Mutating a minibinder against a viral histone-like protein

The target was a viral histone-like protein from Bacillota.

Target sequence: MSNVVTKKDLAEKLAAECNLTKKDATTYVKFVVDEVVASLTNNDTVDLSGLGKFTITERKARKGINPFTKEEIDIPASNAVRFKPSKALKDAVK

Starting binder sequence: MRRAIRRVVRYMRRKGVPRRIIRKARRRLRRARGNFLAVLVLGIKAMHVADLIAREGKEKAKEYEKIL

Co-folded model of the target and the binder:
């Protein structure tokens, strides 16, 4: 049975490993997560060596078909987050 | 990356870090701003220095400054 690892769990591990208070470790984990989100929101690429690369991909406006009515519809442009695992990560989980 | 630097500097100010040490951290962060991971590592180091100074007092600031 697998467990979900949360920011809280990472902060606790960081605190234990680096002799930090839980409060301080929480601050540092939050800083990392917030800066990844902020960078992606600014349309930057986030490359975390050993883990992978996060990018923002634009999906351009296009025409689609409503599968129920069969009518053509307009599908607006949107943004999507893409994650490409590093080779190291892929190898590690094999 | 300018946002991350401002955030770290603000954090250090709130913790009462001497201005000279804040300027040193800001200068190093600015030099690294083209490298995402470098900014994160330096940012964490700077915040850690601030936390230590806040807990142990400004008289030990020179000791903790060496972490930067």
């Amino acid at each position: 049975m697998s467990n979900v690892v949360t920011k809280k769990d990472l902060a606790e591990k960081l605190a234990a490993e680096c002799n930090l208070t839980k409060k301080d470790a929480t601050t540092y984990v939050k800083f990392v997560v917030d800066e990844v989100v902020a960078s992606l929101t600014n349309n930057d690429t986030v490359d975390l060596s050993g883990l992978g690369k996060f990018t923002i991909t634009e999906r351009k406006a296009r025409k689609g078909i409503n599968p129920f009515t069969k009518e053509e519809i307009d599908i607006p442009a949107s943004n999507a987050v893409r994650f490409k695992p590093s080779k190291a990560l892929k190898d590690a989980v094999k | 990356m300018r946002r991350a630097i401002r955030r770290v500097v603000r954090y250090m100010r709130r913790k009462g870090v001497p201005r000279r040490i804040i300027r040193k951290a800001r200068r190093r962060l600015r030099r690294a701003r083209g490298n995402f991971l470098a900014v994160l590592v330096l940012g964490i180091k700077a915040m850690h220095v601030a936390d230590l100074i806040a807990r142990e007092g400004k008289e030990k600031a020179k000791e903790y400054e060496k972490i930067l």

Every structure here, and every effect attributed to a mutation, was predicted by computation rather than measured.

The first variant, R3K/R55F, changed two arginines in the starting binder, which served as the reference until a variant outranked it. R3, in helix 1, lay against the target's A38, and R55, in helix 3, formed a salt bridge with the target's D24. The variant ranked far lower and could not be placed on the target with confidence. Phenylalanine cannot pair with an aspartate's charge, so losing the salt bridge was a plausible cause, but the shorter lysine may also have contributed.

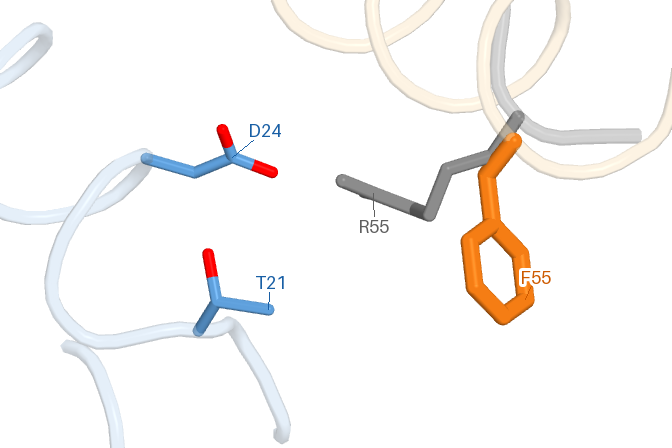
R55F is shown near the target's T21 and D24, with the old side chain in gray, the new one in orange and target residues in blue. Here and below, any dashes link polar atoms that lie close in one sampled model; the text goes by what most predictions agree on, which may be fewer bonds.

H48I replaced a helix 3 histidine that both leaned on the target's Y28 and hydrogen-bonded to it. The result was a predicted loss, with no reliable model of the complex. Isoleucine is branched and nonpolar, and it probably could not reproduce the flat, polar ring that histidine presented to the tyrosine.

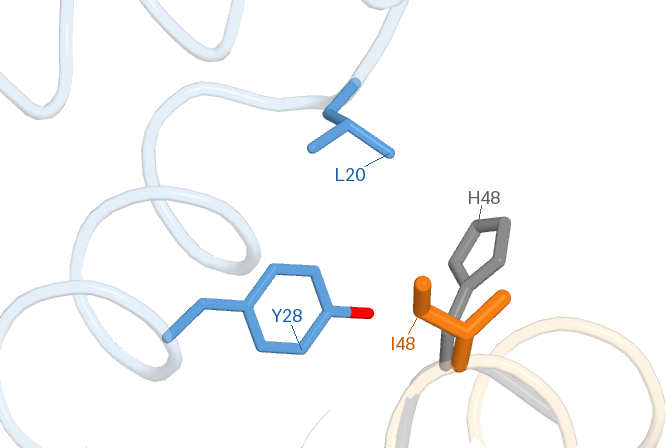
H48I is shown with the target's L20 and Y28.

F36L changed a residue near the start of binder helix 3, where phenylalanine touched the target's E35, V36, V46 and L48. This variant ranked about level with the reference and was not kept. Leucine reached only V46, which suggested that the ring's wider contacts were adding little in this design.

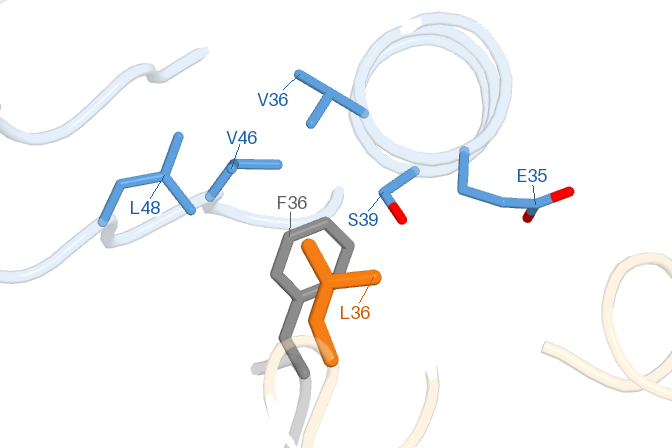
F36L is shown among the target's E35, V36, S39, V46 and L48.

F36W put a larger ring in place of the same phenylalanine, against the same target residues. It was predicted to destabilize the complex, and the binder's position became uncertain. Tryptophan may have been too broad for the space between the target's helix and its neighboring strand.

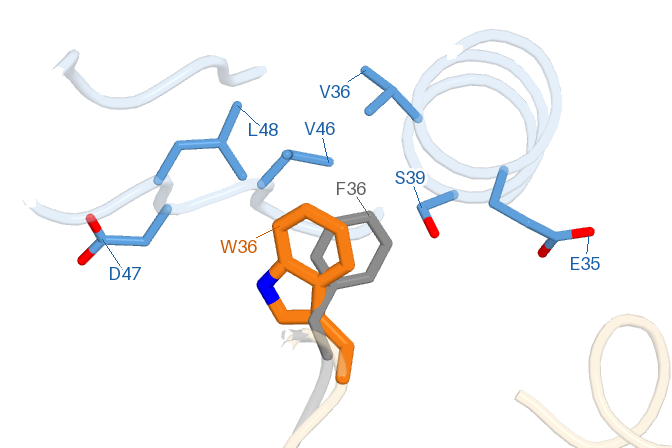
F36W is shown among the target's E35, V36, S39, V46, D47 and L48.

I44V removed a methyl group from the middle of binder helix 3, where isoleucine rested on the target's Y28 and F31. The variant ranked higher and became the reference. Valine kept both aromatic partners, so the contacts alone did not explain the gain. A smaller hydrophobic side chain may have let the helix settle more comfortably against the rings.

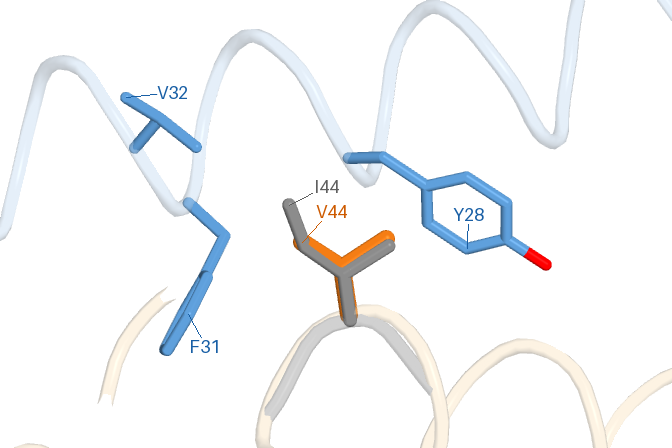
I44V is shown with the target's Y28, F31 and V32.

F36Y added a hydroxyl to the binder phenylalanine that sat among the target's E35, V36, V46 and L48. This brought a predicted gain, and the mutation was carried forward. Tyrosine stayed against V46 and L48, also touched S39, and hydrogen-bonded to S39 and the backbone of E35. The site thus seemed to have a polar rim that a hydroxyl could use. Elsewhere, binder H48 picked up the target's L20, while binder R3 lost a salt bridge to E35, and binder L37 and L40 drew away from the target's L48 and V32, respectively.

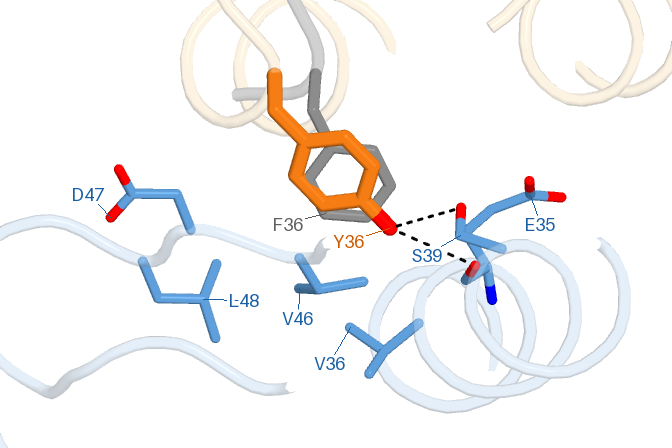
F36Y is shown among the target's E35, V36, S39, V46, D47 and L48.

L52K put a charge on binder helix 3 in place of a leucine that had no consistent contact with the target. It was predicted to stabilize the complex and joined the reference. Lysine made no lasting contact either. Binder R3 regained its salt bridge to the target's E35, while binder R7 lost its contact and salt bridge with D34, and binder L40 left F31. These shifts offered no clear explanation, although lysine generally suits an exposed helical surface better than leucine does.

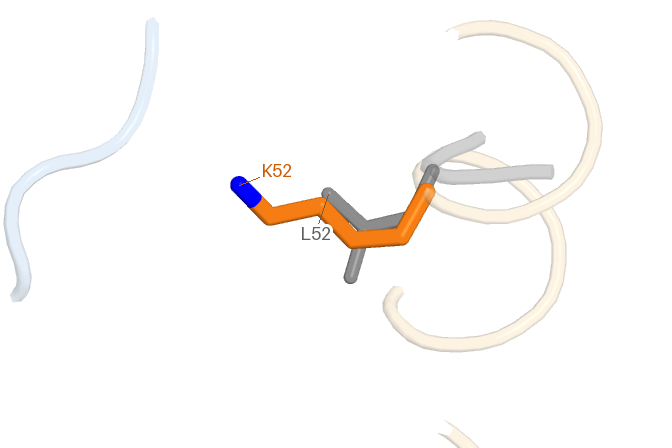
L52K is shown with no target residue near enough to be drawn.

D51H replaced a helix 3 aspartate that hydrogen-bonded to the target's Y28 while sitting close to the like charge of the target's D24. The predicted loss was large, and no dependable binding arrangement emerged. Any relief of charge repulsion was apparently outweighed. A compact carboxylate is a good acceptor for a tyrosine hydroxyl, and the bulkier histidine may have been unable to keep that geometry.

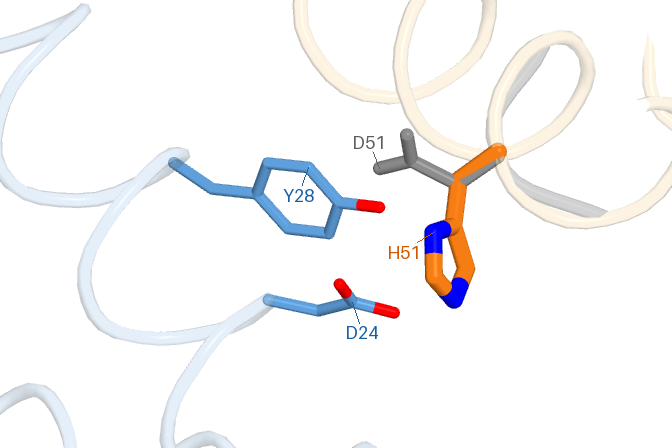
D51H is shown near the target's D24 and Y28, with the variant overlaid on the earlier design's pose.

A4S/Y11F changed two residues in binder helix 1, where A4 sat against the target's E35 and Y11 against T27. The pair ranked far below the reference and left the complex poorly defined. Serine adds polarity and favors helices less than alanine, while phenylalanine lacks tyrosine's hydroxyl. This variant alone could not show which change mattered.

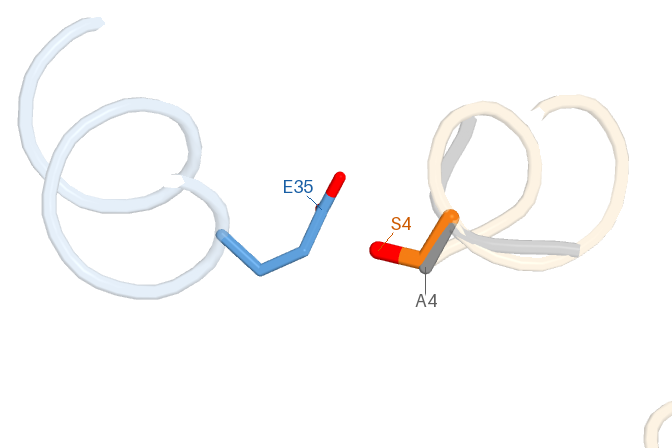
A4S is shown beside the target's E35, with the variant superimposed on the earlier design's pose.

H48R changed the binder histidine that now nestled against the target's L20 and Y28. It was predicted to destabilize the complex greatly. Yet arginine kept both contacts and added a hydrogen bond to the backbone of the target's C18, and binder R7 recovered its salt bridge with D34. These additions did not account for the loss. Taken with H48I, the result suggested that histidine's compact ring fitted here better than either a branched hydrocarbon or a long, charged chain.

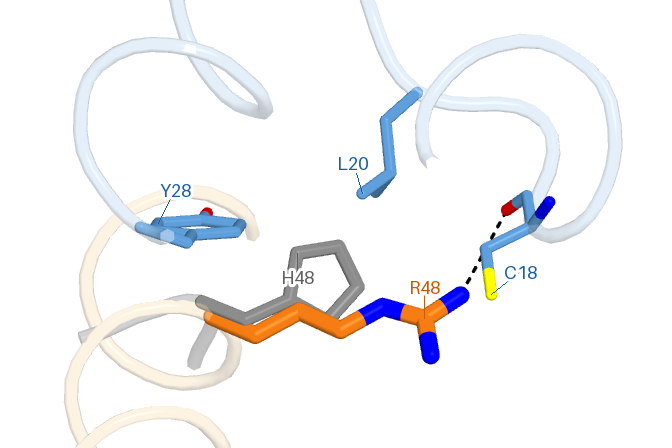
H48R is shown with the target's C18, L20 and Y28.

R7Y/Y36S altered both contacting helices. Binder R7 had touched the target's F31 and formed a salt bridge with E35. Binder Y36 had lain against S39, V46 and L48, with hydrogen bonds to S39 and the E35 backbone. The variant ranked higher, and both mutations were kept. Y7 retained the contact with F31, while S36 touched only V46. Binder A4 gained contact with F31 and a backbone hydrogen bond to E35, and binder L37 returned to the target's L48, though binder L40 lost E35. A smaller residue at 36 may have allowed a closer approach, and an aromatic at 7 may have suited F31, but neither mutation could be credited separately.

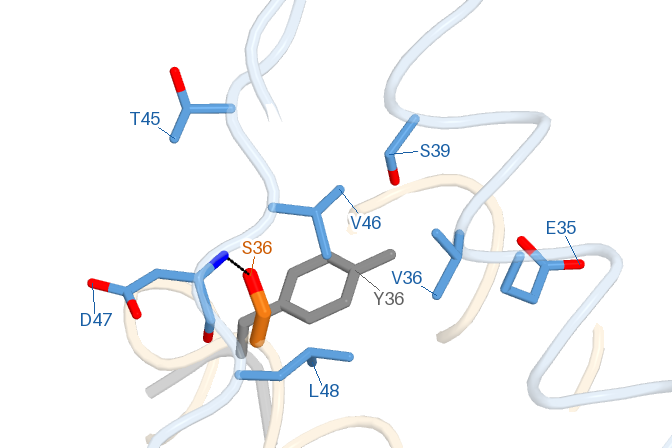
Y36S is shown among the target's E35, V36, S39, T45, V46, D47 and L48.

M47V shortened a helix 3 methionine that lay across the target's Y28 and F31. A large predicted loss followed, with no trustworthy placement of the binder. Methionine is long and flexible enough to mold itself to two rings, and valine probably lacked that reach. The side chain that had suited position 44, one helical turn away, did not suit this one.

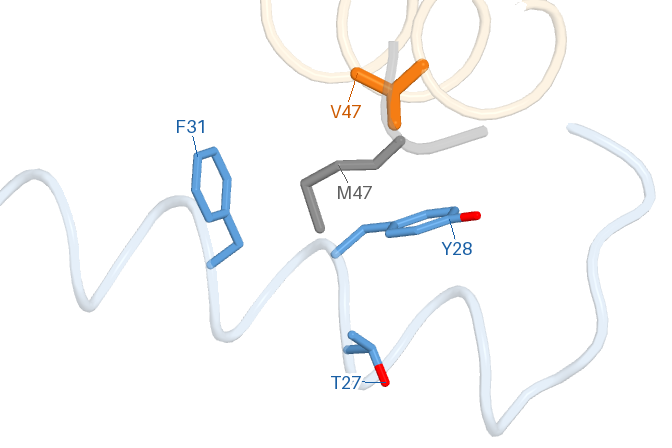
M47V is shown with the target's T27, Y28 and F31.

Y11F was then made alone, removing the hydroxyl from the binder tyrosine that rested on the target's T27. The ranking was essentially unchanged, and the reference stayed as it was. Phenylalanine only grazed T27, so the hydroxyl and the firmer contact seemed dispensable. This pointed to A4S as the likelier cause of the earlier paired loss, although the reference had changed in between.

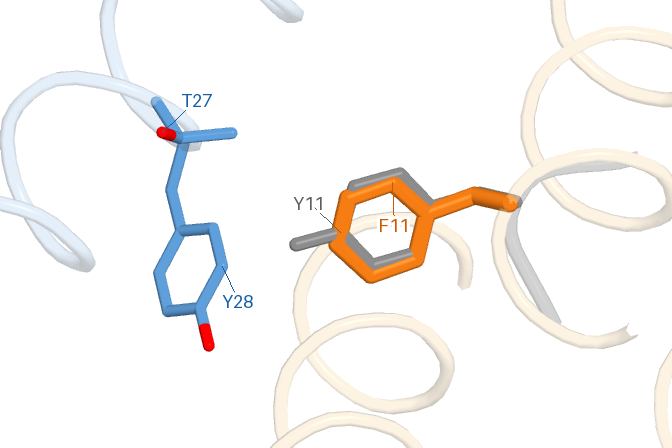
Y11F is shown with the target's T27 and Y28.

S36L put a larger, nonpolar side chain where the binder's serine touched the target's V46. The variant ranked much lower. Leucine still met V46, and binder L40 regained E35, but binder A4 lost its backbone hydrogen bond to E35, L37 lost the target's S49, and H48 lost L20. The extra bulk may have nudged the binder out of the arrangement it had adopted with serine. Leucine had been neutral against phenylalanine in the starting design, so its effect seemed to depend on what it replaced and on the surrounding sequence.

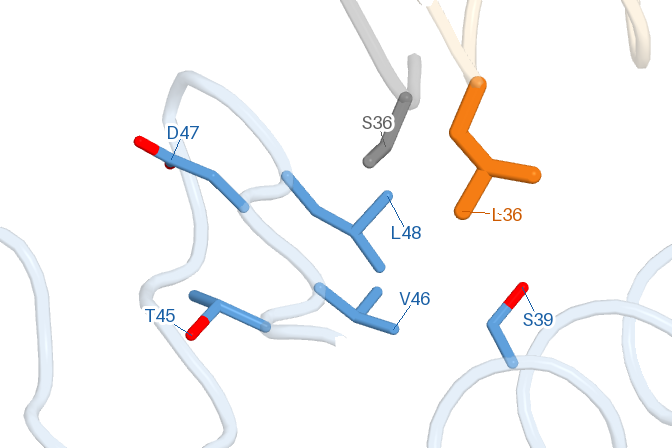
S36L is shown among the target's S39, T45, V46, D47 and L48.

L37I/R55S changed opposite ends of the contact face of binder helix 3. L37 had touched the target's L48 and S49, and R55 had formed the salt bridge with D24. Together they were predicted to destabilize the complex severely. Isoleucine kept only L48, and serine had no stable target partner. Binder L40 also lost F31 and binder H48 lost L20, although binder M1 gained a backbone hydrogen bond to the target's S39. Both variants that removed R55 had fared badly, which hinted that its salt bridge mattered, but each carried a second mutation.

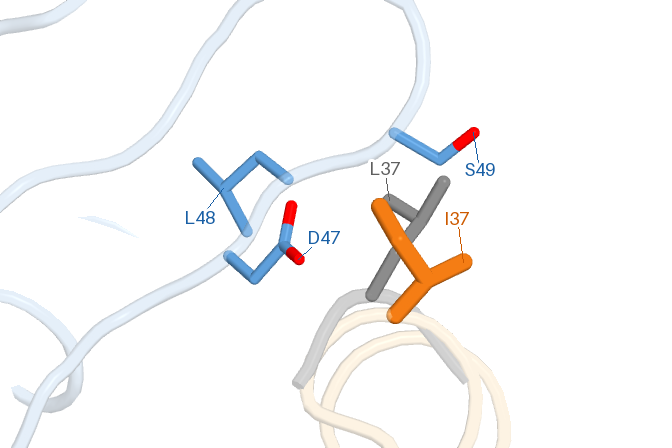
L37I is shown with the target's D47, L48 and S49.

Y7F took the hydroxyl off the helix 1 tyrosine that lay against the target's F31. There was no appreciable predicted gain or loss, and tyrosine was retained. Phenylalanine made the same contact, suggesting that the ring was the relevant part of this side chain.

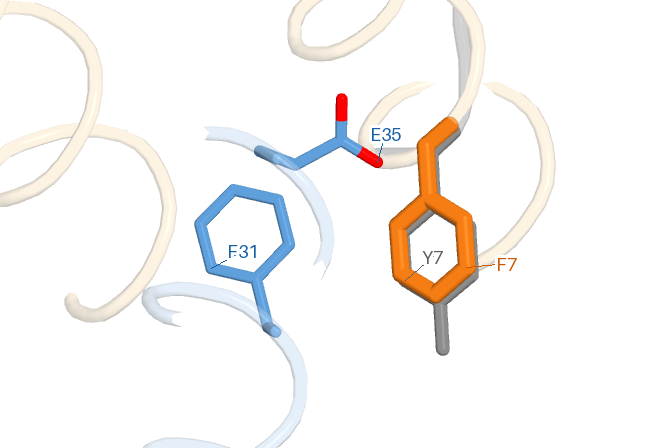
Y7F is shown with the target's F31 and E35.

The best design overall carried R7Y/F36S/I44V/L52K relative to the start. It ranked far higher than the starting binder, and its interface was predicted with confidence.

Final binder sequence: MRRAIRYVVRYMRRKGVPRRIIRKARRRLRRARGNSLAVLVLGVKAMHVADKIAREGKEKAKEYEKIL

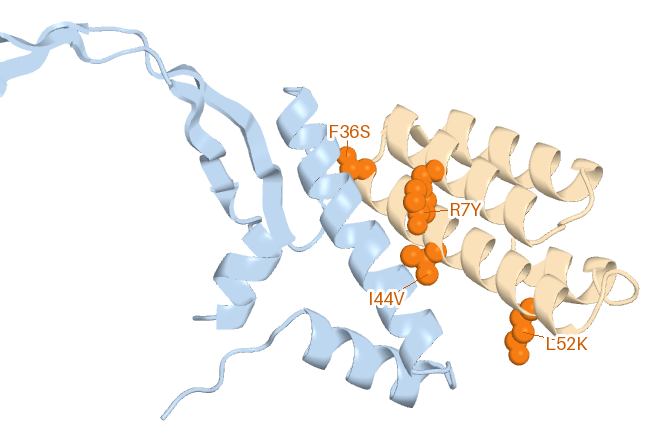
The whole final complex is shown with the target in pale blue, the binder in pale orange and the side chains that differ from the start as orange spheres.

For this target, the predictions favored a binder that covered the aromatic pair Y28 and F31 with closely fitted hydrophobic side chains. Binder helix 3 supplied L40, a small valine at 44 and a long methionine at 47. Helix 1 approached F31 with A4, V8 and an aromatic ring at 7, where tyrosine and phenylalanine served about equally, as they did at 11 beside the target's T27.

Around that core, the predictions favored histidine at binder position 48, against the target's L20 and Y28, and aspartate at 51, hydrogen-bonded to Y28. Arginines at binder positions 3 and 55 paired with the target's E35 and D24, though neither was tested alone. Near the target's strand, the best design placed serine at 36 and leucine at 37, with tyrosine at 36 also favorable in an earlier setting. Away from the interface, lysine was preferred to leucine at 52.

The binder changes that the predictions argued against were valine at 47, isoleucine or arginine at 48, histidine at 51, tryptophan at 36, and leucine in place of serine at 36. On less direct evidence, they also discouraged serine at 4 and the removal of the positive charge facing the target's D24.